Q: The target is an ASCH domain-containing protein from a marine sediment metagenome: MKELYSKYKIQKMNGKPIDPNAQYFVLRLDTDPAARAAMLTYAAGVERNGEVEFAEGIRGWIAPMSRGHFEQYINRSLKTMPRNQSFFHTKKQYRARTKTVTRRDGWAFAKVGDIVNGCEKCQGLRKGEKIVVMGQHRYTNLRWEPLSRMIDEPEYGKAEVILEGFPDMTPDEFVLFYCKAMNCTPKKLVHRMEYVFVTRAE
The starting design is an 83-residue minibinder: MPRGVSEEELFRLIVRAYQVVVGADGSRERRLAEIESYLDSLGDEELAEAVAELLARAMRRNGNPDADLVEEAFRRWRRRYRQ

Predicted complex (target, then binder):
Amino acid sequence: MKELYSKYKIQKMNGKPIDPNAQYFVLRLDTDPAARAAMLTYAAGVERNGEVEFAEGIRGWIAPMSRGHFEQYINRSLKTMPRNQSFFHTKKQYRARTKTVTRRDGWAFAKVGDIVNGCEKCQGLRKGEKIVVMGQHRYTNLRWEPLSRMIDEPEYGKAEVILEGFPDMTPDEFVLFYCKAMNCTPKKLVHRMEYVFVTRAE
Amino acid sequence: MPRGVSEEELFRLIVRAYQVVVGADGSRERRLAEIESYLDSLGDEELAEAVAELLARAMRRNGNPDADLVEEAFRRWRRRYRQ
């Protein structure tokens, strides 16, 4: 908590003495939103007294600082905001925490250690439709490989369909399912993203 | 600041736009279409411009190259909107 004290010395630019009974309080406008709000209130007051151009001058001075503060707030907020990853076709497997691998067309920017939200739907949202977060996960292993590896290496494929959340599918069935959903062929290079859950299942 | 929109509301719209941009899988064209669809949903050129410009600037300051997608999607959207 801040205390009231005299932080600054005040001098006239022309060097003339300040009235020893004068009272001043110095507001820093570039970093202090309360100071900016106070100056806008002051602008309204001088406007009521007929000083319209002065009031507009104050508002014109304050506006870019207020915008800069808002932009910094946006920047900091987005910097800490986890990305959303959609599990539209595998909601049950994600919620059950049985799916620990997902194969994607993109996410090239992802790094091991990144934490993301697992969501029911992140694309094709209707107006007003909420993004439903089911949980969070942290990537532990990331690589690109052909989808067809799941067929070409049958024991690998058998293990992978379990990790994808489909223990009752064969690798051939999973690859067909994937290609249909993603409109691709088994030759497609996919981002195999392996993760652990960092929140309880919902 | 767009007329009739509070700072809090504008922030929520920017956050939603961010989620659209960074949550989309697929091709560049598909991602651009999703961003354009979101800008359409705002229903106002001044608001769409504010959301897109503020989002792109914030993403650039964070080193996120998807700022380019936002800028391109806005340019495409504005051309269509003004026809």
């Amino acid at each position: 908590m801040k205390e009231l004290y005299s932080k600054y010395k005040i001098q006239k630019m022309n060097g003339k003495p300040i009235d020893p009974n004068a009272q001043y309080f110095v507001l820093r406008l570039d970093t202090d939103p309360a100071a900016r709000a106070a100056m806008l209130t002051y602008a309204a007051g001088v406007e009521r007294n007929g000083e319209v151009e002065f009031a507009e001058g104050i508002r014109g001075w304050i506006a870019p600082m207020s915008r800069g503060h808002f932009e910094q707030y946006i920047n900091r907020s987005l910097k800490t905001m986890p990305r959303n990853q959609s599990f539209f076709h595998t909601k049950k497997q994600y919620r059950a925490r049985t799916k620990t691998v997902t194969r994607r067309d993109g996410w090239a920017f992802a790094k091991v250690g990144d934490i993301v939200n697992g969501c029911e739907k992140c694309q094709g949202l209707r107006k007003g439709e909420k993004i439903v977060v089911m949980g969070q996960h942290r990537y532990t292993n990331l690589r690109w490989e052909p989808l067809s590896r799941m067929i070409d290496e049958p024991e690998y494929g058998k293990a992978e369909v379990i990790l994808e959340g489909f223990p009752d599918m064969t690798p051939d069935e999973f690859v067909l399912f994937y290609c249909k959903a993603m409109n691709c062929t088994p030759k497609k290079l996919v981002h195999r993203m392996e993760y652990v859950f960092v929140t309880r299942a919902e | 600041m767009p007329r009739g929109v509070s700072e809090e509301e504008l922030f929520r719209l920017i956050v939603r736009a961010y989620q659209v941009v960074v949550g989309a899988d697929g091709s560049r064209e598909r991602r651009l279409a999703e961003i354009e669809s979101y800008l359409d949903s705002l229903g106002d050129e001044e608001l769409a411009e504010a959301v897109a410009e503020l989002l792109a600037r914030a993403m650039r300051r964070n080193g996120n190259p998807d700022a380019d997608l936002v800028e391109e999607a806005f340019r495409r959207w504005r051309r269509r909107y003004r026809q």
Where do they meet?

A: Binder helices 1 and 3 lie against a target helix bearing F70, I74 and N75. Helix 1 continues past the target's M81 and R83, and the loop after it reaches target R104, W107 and Q123. All structures and effects here are computed predictions about the interface, not measurements.

Q: With that design as the baseline, what does D25R do?

A: Predicted affinity decreases sharply. In the binder's loop, D25 forms a salt bridge with target R104 and hydrogen bonds with W107 and Q123. With arginine, no reliable pose emerges, plausibly because like charges now face each other.

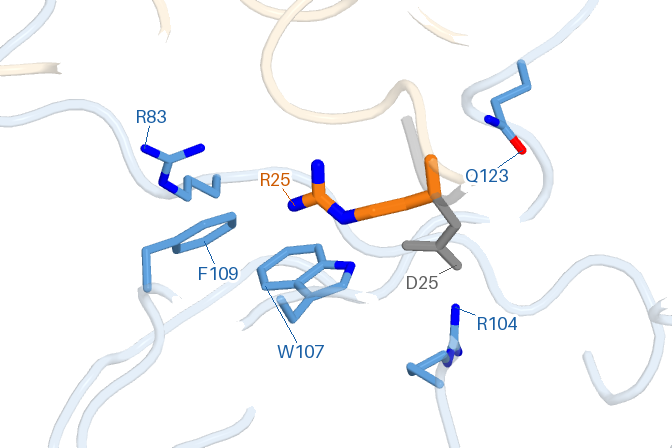
D25R laid onto the earlier pose near target R104 and W107, with the old side chain gray, the new orange and target residues blue. Dashes in these pictures mark polar contacts in a single prediction; a bond that most other predictions lack is treated as absent in the text.

Q: What about V22I, R30E and N62Q together?

A: The predicted effect is strongly negative. In the baseline, binder V22 rests on target R83, while binder R30 and N62 hydrogen-bond to target Q123 and N75, respectively. The variant cannot be placed with confidence, and no single substitution can be blamed.

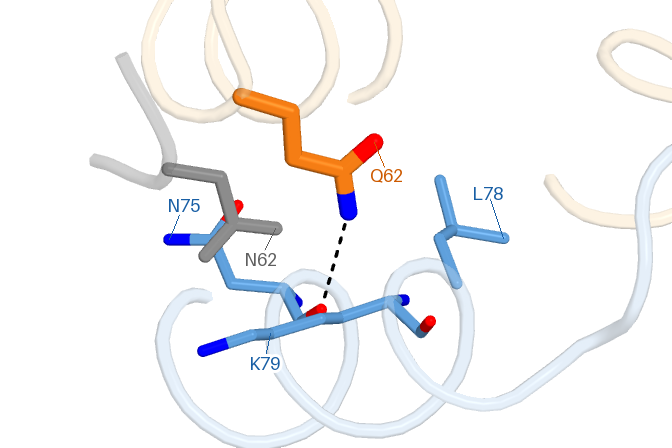
N62Q beside target N75, L78 and K79.

Q: And E7V, F11M and R61K?

A: The modelled interface deteriorates. In helix 1, valine adds contact with target P64, but methionine loses the phenylalanine's contact with target S77. Binder position 61 stays marginal, and binder D66 loses its salt bridge to target R83. Removing the aromatic ring may matter, though it is not tested alone.

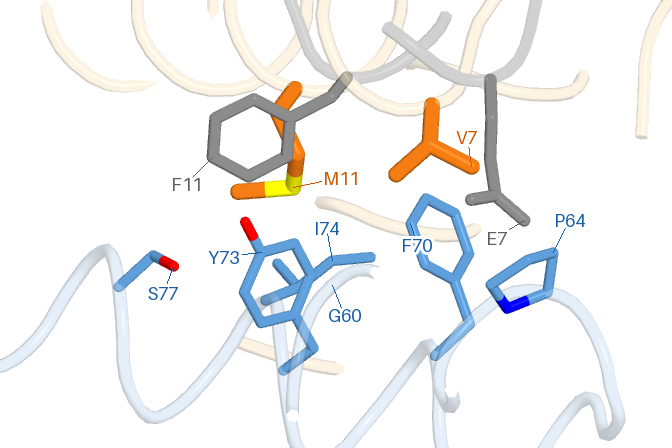
F11M and E7V near target P64, F70, Y73 and S77.

Q: What happens with V22S alone?

A: Predicted affinity increases, making this the baseline. Valine simply leans on target R83. Serine keeps that contact and adds hydrogen bonds to R83, through its own backbone, and to the backbone of target N84. A small polar residue probably lets this end of helix 1 nestle against the target loop.

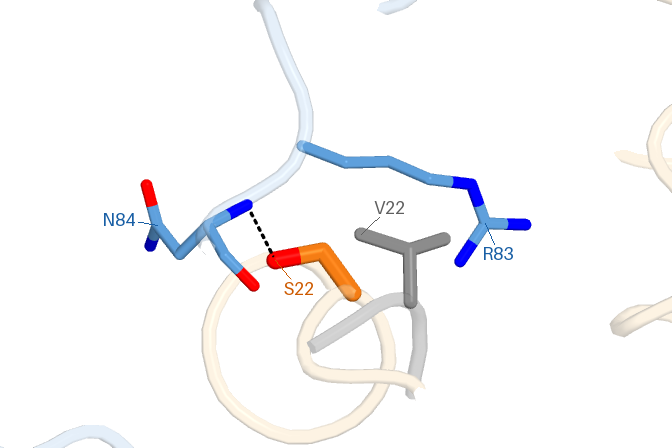
V22S with target R83 and N84.

Q: How does adding E7V, F11Y and N64D turn out?

A: The modelled interface improves, and all three carry forward. Valine again reaches target P64. Tyrosine keeps a ring against target F70 and Y73, gives up I74 and hydrogen-bonds to S77. Aspartate turns a hydrogen bond with target R83 into a salt bridge. Binder A24 also gains a backbone bond to target W107. The credit belongs to the set.

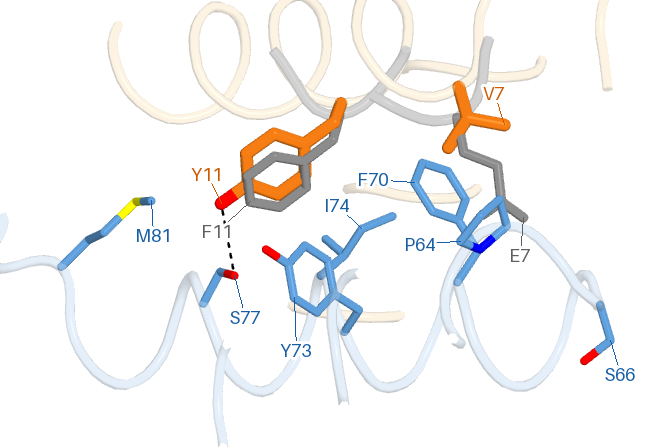
F11Y and E7V among target P64, F70, Y73 and S77.

Q: What about Y11T, S22W and R61Y?

A: Predicted affinity decreases greatly, and the pose shifts. Threonine touches only target I74, abandoning F70, Y73 and S77. Tryptophan lies against target R83 without serine's hydrogen bonds, while binder position 61 still meets target N75. The losses at binder positions 11 and 22 are the likelier causes.

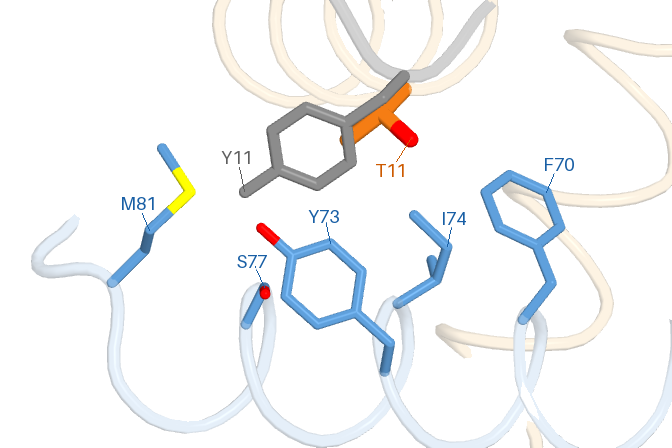
Y11T facing target F70, Y73, I74 and S77.

Q: And V21I, S22D and L54K?

A: The predicted effect is very negative, with no dependable pose. In the baseline, binder V21 only grazes target R83, binder S22 bonds to target R83 and N84, and binder L54 sits against target F70 and E71. New charges may be hard to accommodate at those last two positions, but their effects cannot be separated.

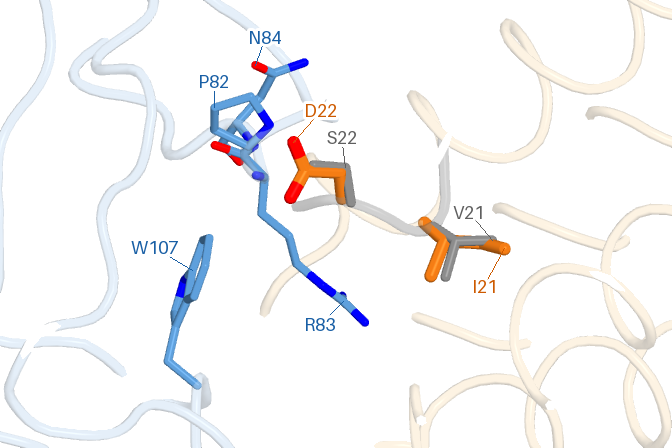
S22D and V21I laid onto the earlier pose by target R83 and N84.

Q: What does D25Y do?

A: The modelled interface deteriorates. Tyrosine contacts target S86 and Q123 and keeps the backbone bond to Q123, but the links to R104 and W107 vanish. Added packing apparently cannot replace a carboxylate paired with these partners.

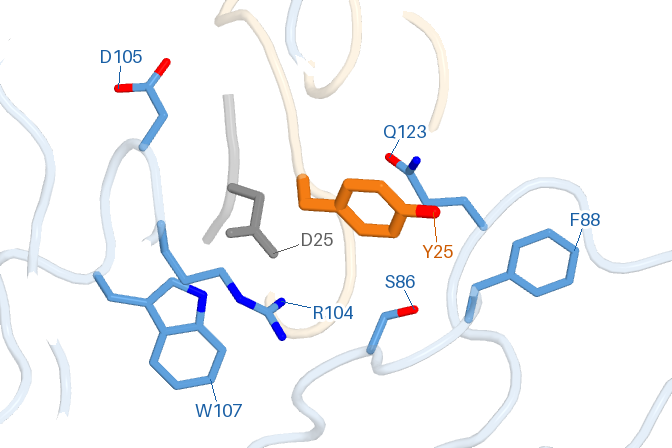
D25Y amid target S86, R104, W107 and Q123.

Q: And Q19N?

A: Predicted affinity is essentially unchanged, so the baseline keeps glutamine. The shorter amide in helix 1 still touches target I131 and adds a hydrogen bond to N84. Meanwhile binder R16 loses its contacts with target L125, R126 and E129, perhaps cancelling the gain.

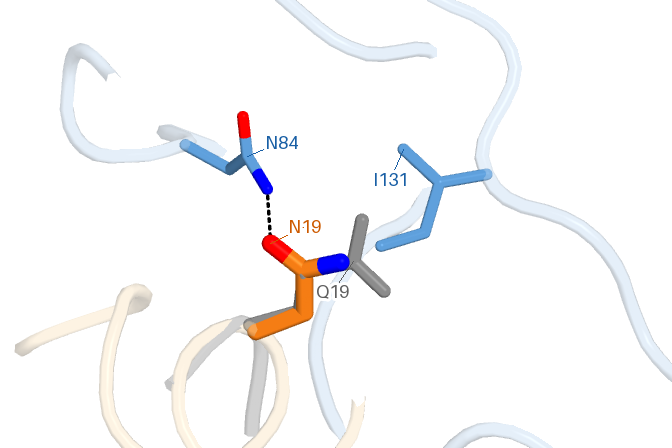
Q19N beside target N84 and I131.

Q: How does N62I fare?

A: The modelled interface deteriorates badly. Asparagine in helix 3 hydrogen-bonds to both the side chain and backbone of target N75, which isoleucine's hydrocarbon side chain cannot do. The binder adopts a different pose, with isoleucine against target S66, H69 and F70, suggesting that asparagine helps position the helix.

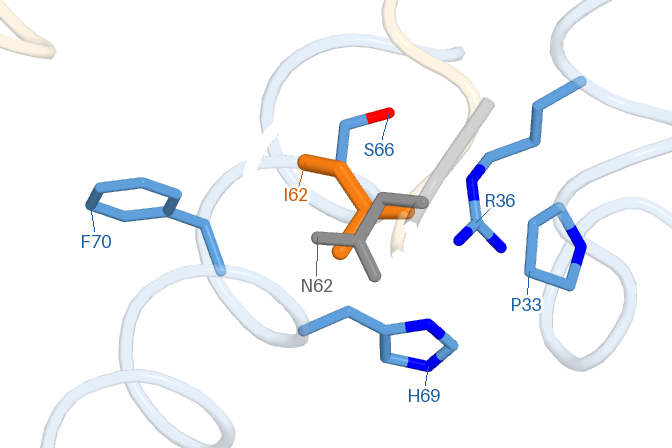
N62I near target S66, H69 and F70, with the old binder laid onto the new pose.

Q: What about A24R, L54F and N62Q?

A: The predicted effect is heavily negative. Arginine loses alanine's backbone bond to target W107 and brings a positive charge near target R83. Phenylalanine adds contact with target R67, while glutamine keeps the bond to target N75's backbone but not its side chain. Repulsion and lost hydrogen bonds could both contribute.

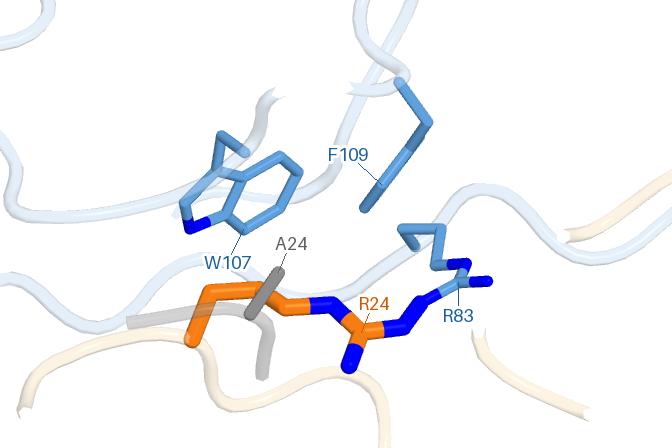
A24R with target R83, W107 and F109.

Q: And D64L?

A: The predicted effect is positive, and this variant becomes the baseline. The binder loop residue trades its salt bridge with target R83 for nonpolar contact with target L78, and the backbone of binder P65 now bonds to R83. Since binder D66 already pairs with that arginine, a second acid may be worth less than hydrophobic packing.

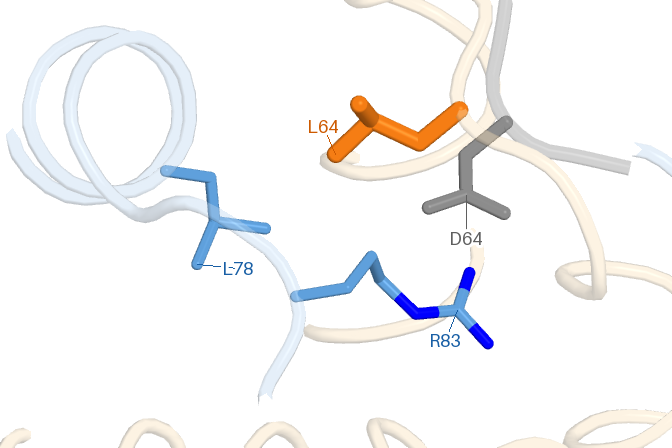
D64L alongside target L78 and R83.

Q: What do V15Q, A17L and V20T do?

A: Predicted affinity decreases steeply. In helix 1, glutamine hardly reaches target M81, where valine sits snugly. Binder positions 17 and 20 have no consistent target contact before or after, so any effect there may involve the binder's own fold. The contacts explain this only partly.

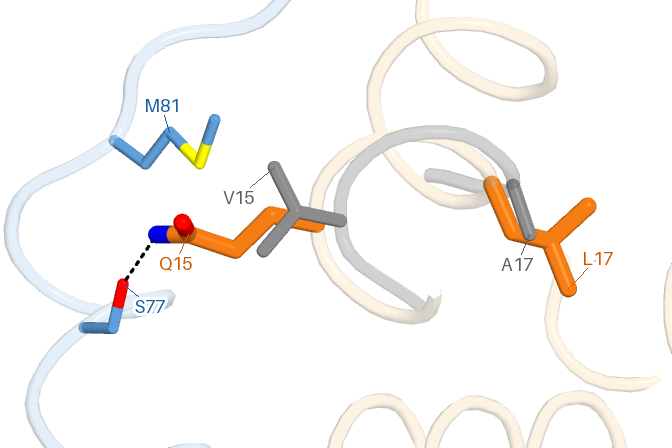
V15Q and A17L, with target S77 and M81.

Q: And V15A, A24V and D25E?

A: The modelled interface deteriorates markedly. Glutamate preserves aspartate's bonds, but alanine largely loses target M81, and valine leaves target W107 and F109 for Q123. Binder G26 also loses its backbone bond to target D105. Keeping the charge seems insufficient when the surrounding fit changes.

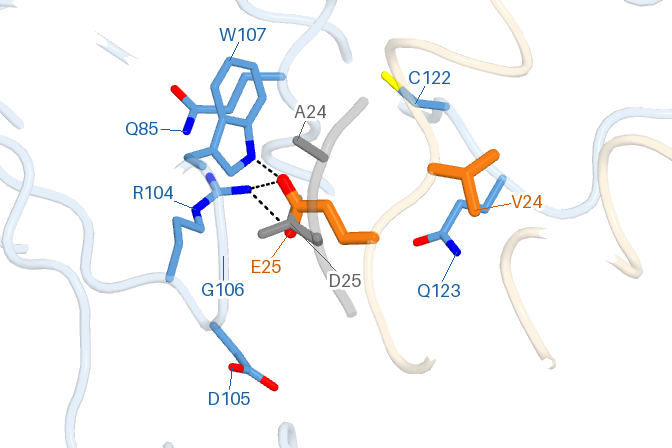
D25E and A24V near target R104, D105, W107 and Q123.

Q: What about S41G, R61L and D66I?

A: Predicted affinity decreases substantially. Binder position 41 still only brushes target K127, and binder position 61 still meets target N75. Isoleucine exchanges the salt bridge with target R83 for contact with F109, while binder V21, S22 and A24 each lose a hydrogen bond. The missing acid is a plausible cause, though glycine could also destabilize helix 2.

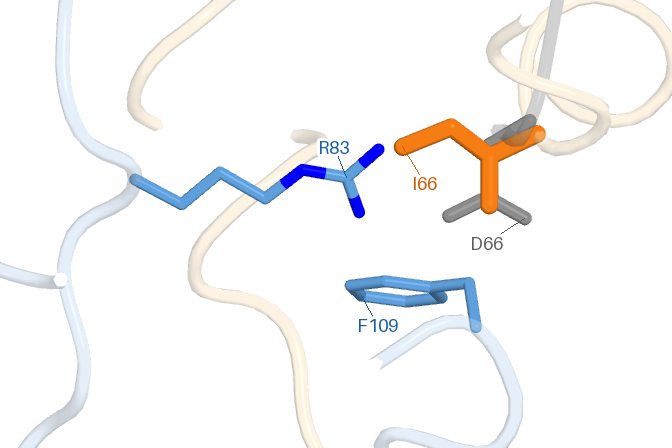
D66I beside target R83 and F109.

Q: Which design comes out best overall?

A: The one carrying E7V, F11Y, V22S and N64L, the last by way of aspartate. Its interface is confidently modelled and far better in prediction than the starting one.
Its sequence is: MPRGVSVEELYRLIVRAYQVVSGADGSRERRLAEIESYLDSLGDEELAEAVAELLARAMRRNGLPDADLVEEAFRRWRRRYRQ

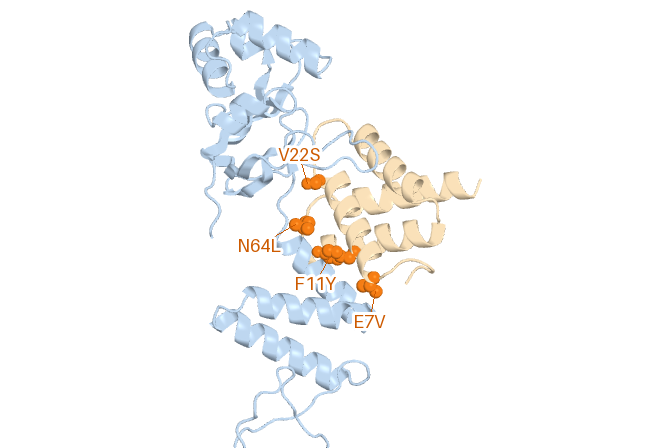
The final complex, target pale blue and binder pale orange, with side chains that differ from the start as orange spheres.

Q: So what does this target want from a binder?

A: Along the target surface from F70 to M81, the predictions favor nonpolar packing, including leucine at binder position 64, with the binder's N62 supplying a polar link to target N75. An aromatic ring at binder position 11 and valine at 15 also look useful, though that evidence comes from combined substitutions.

Around target R83, R104 and W107, they favor serine at binder position 22 and aspartate at 25, probably with alanine at 24 and an acid at 66. They disfavor positive charges near those arginines, a hydrophobic replacement for binder N62 and, more tentatively, bulk at binder positions 22 and 24, where the backbones approach closely enough to hydrogen-bond.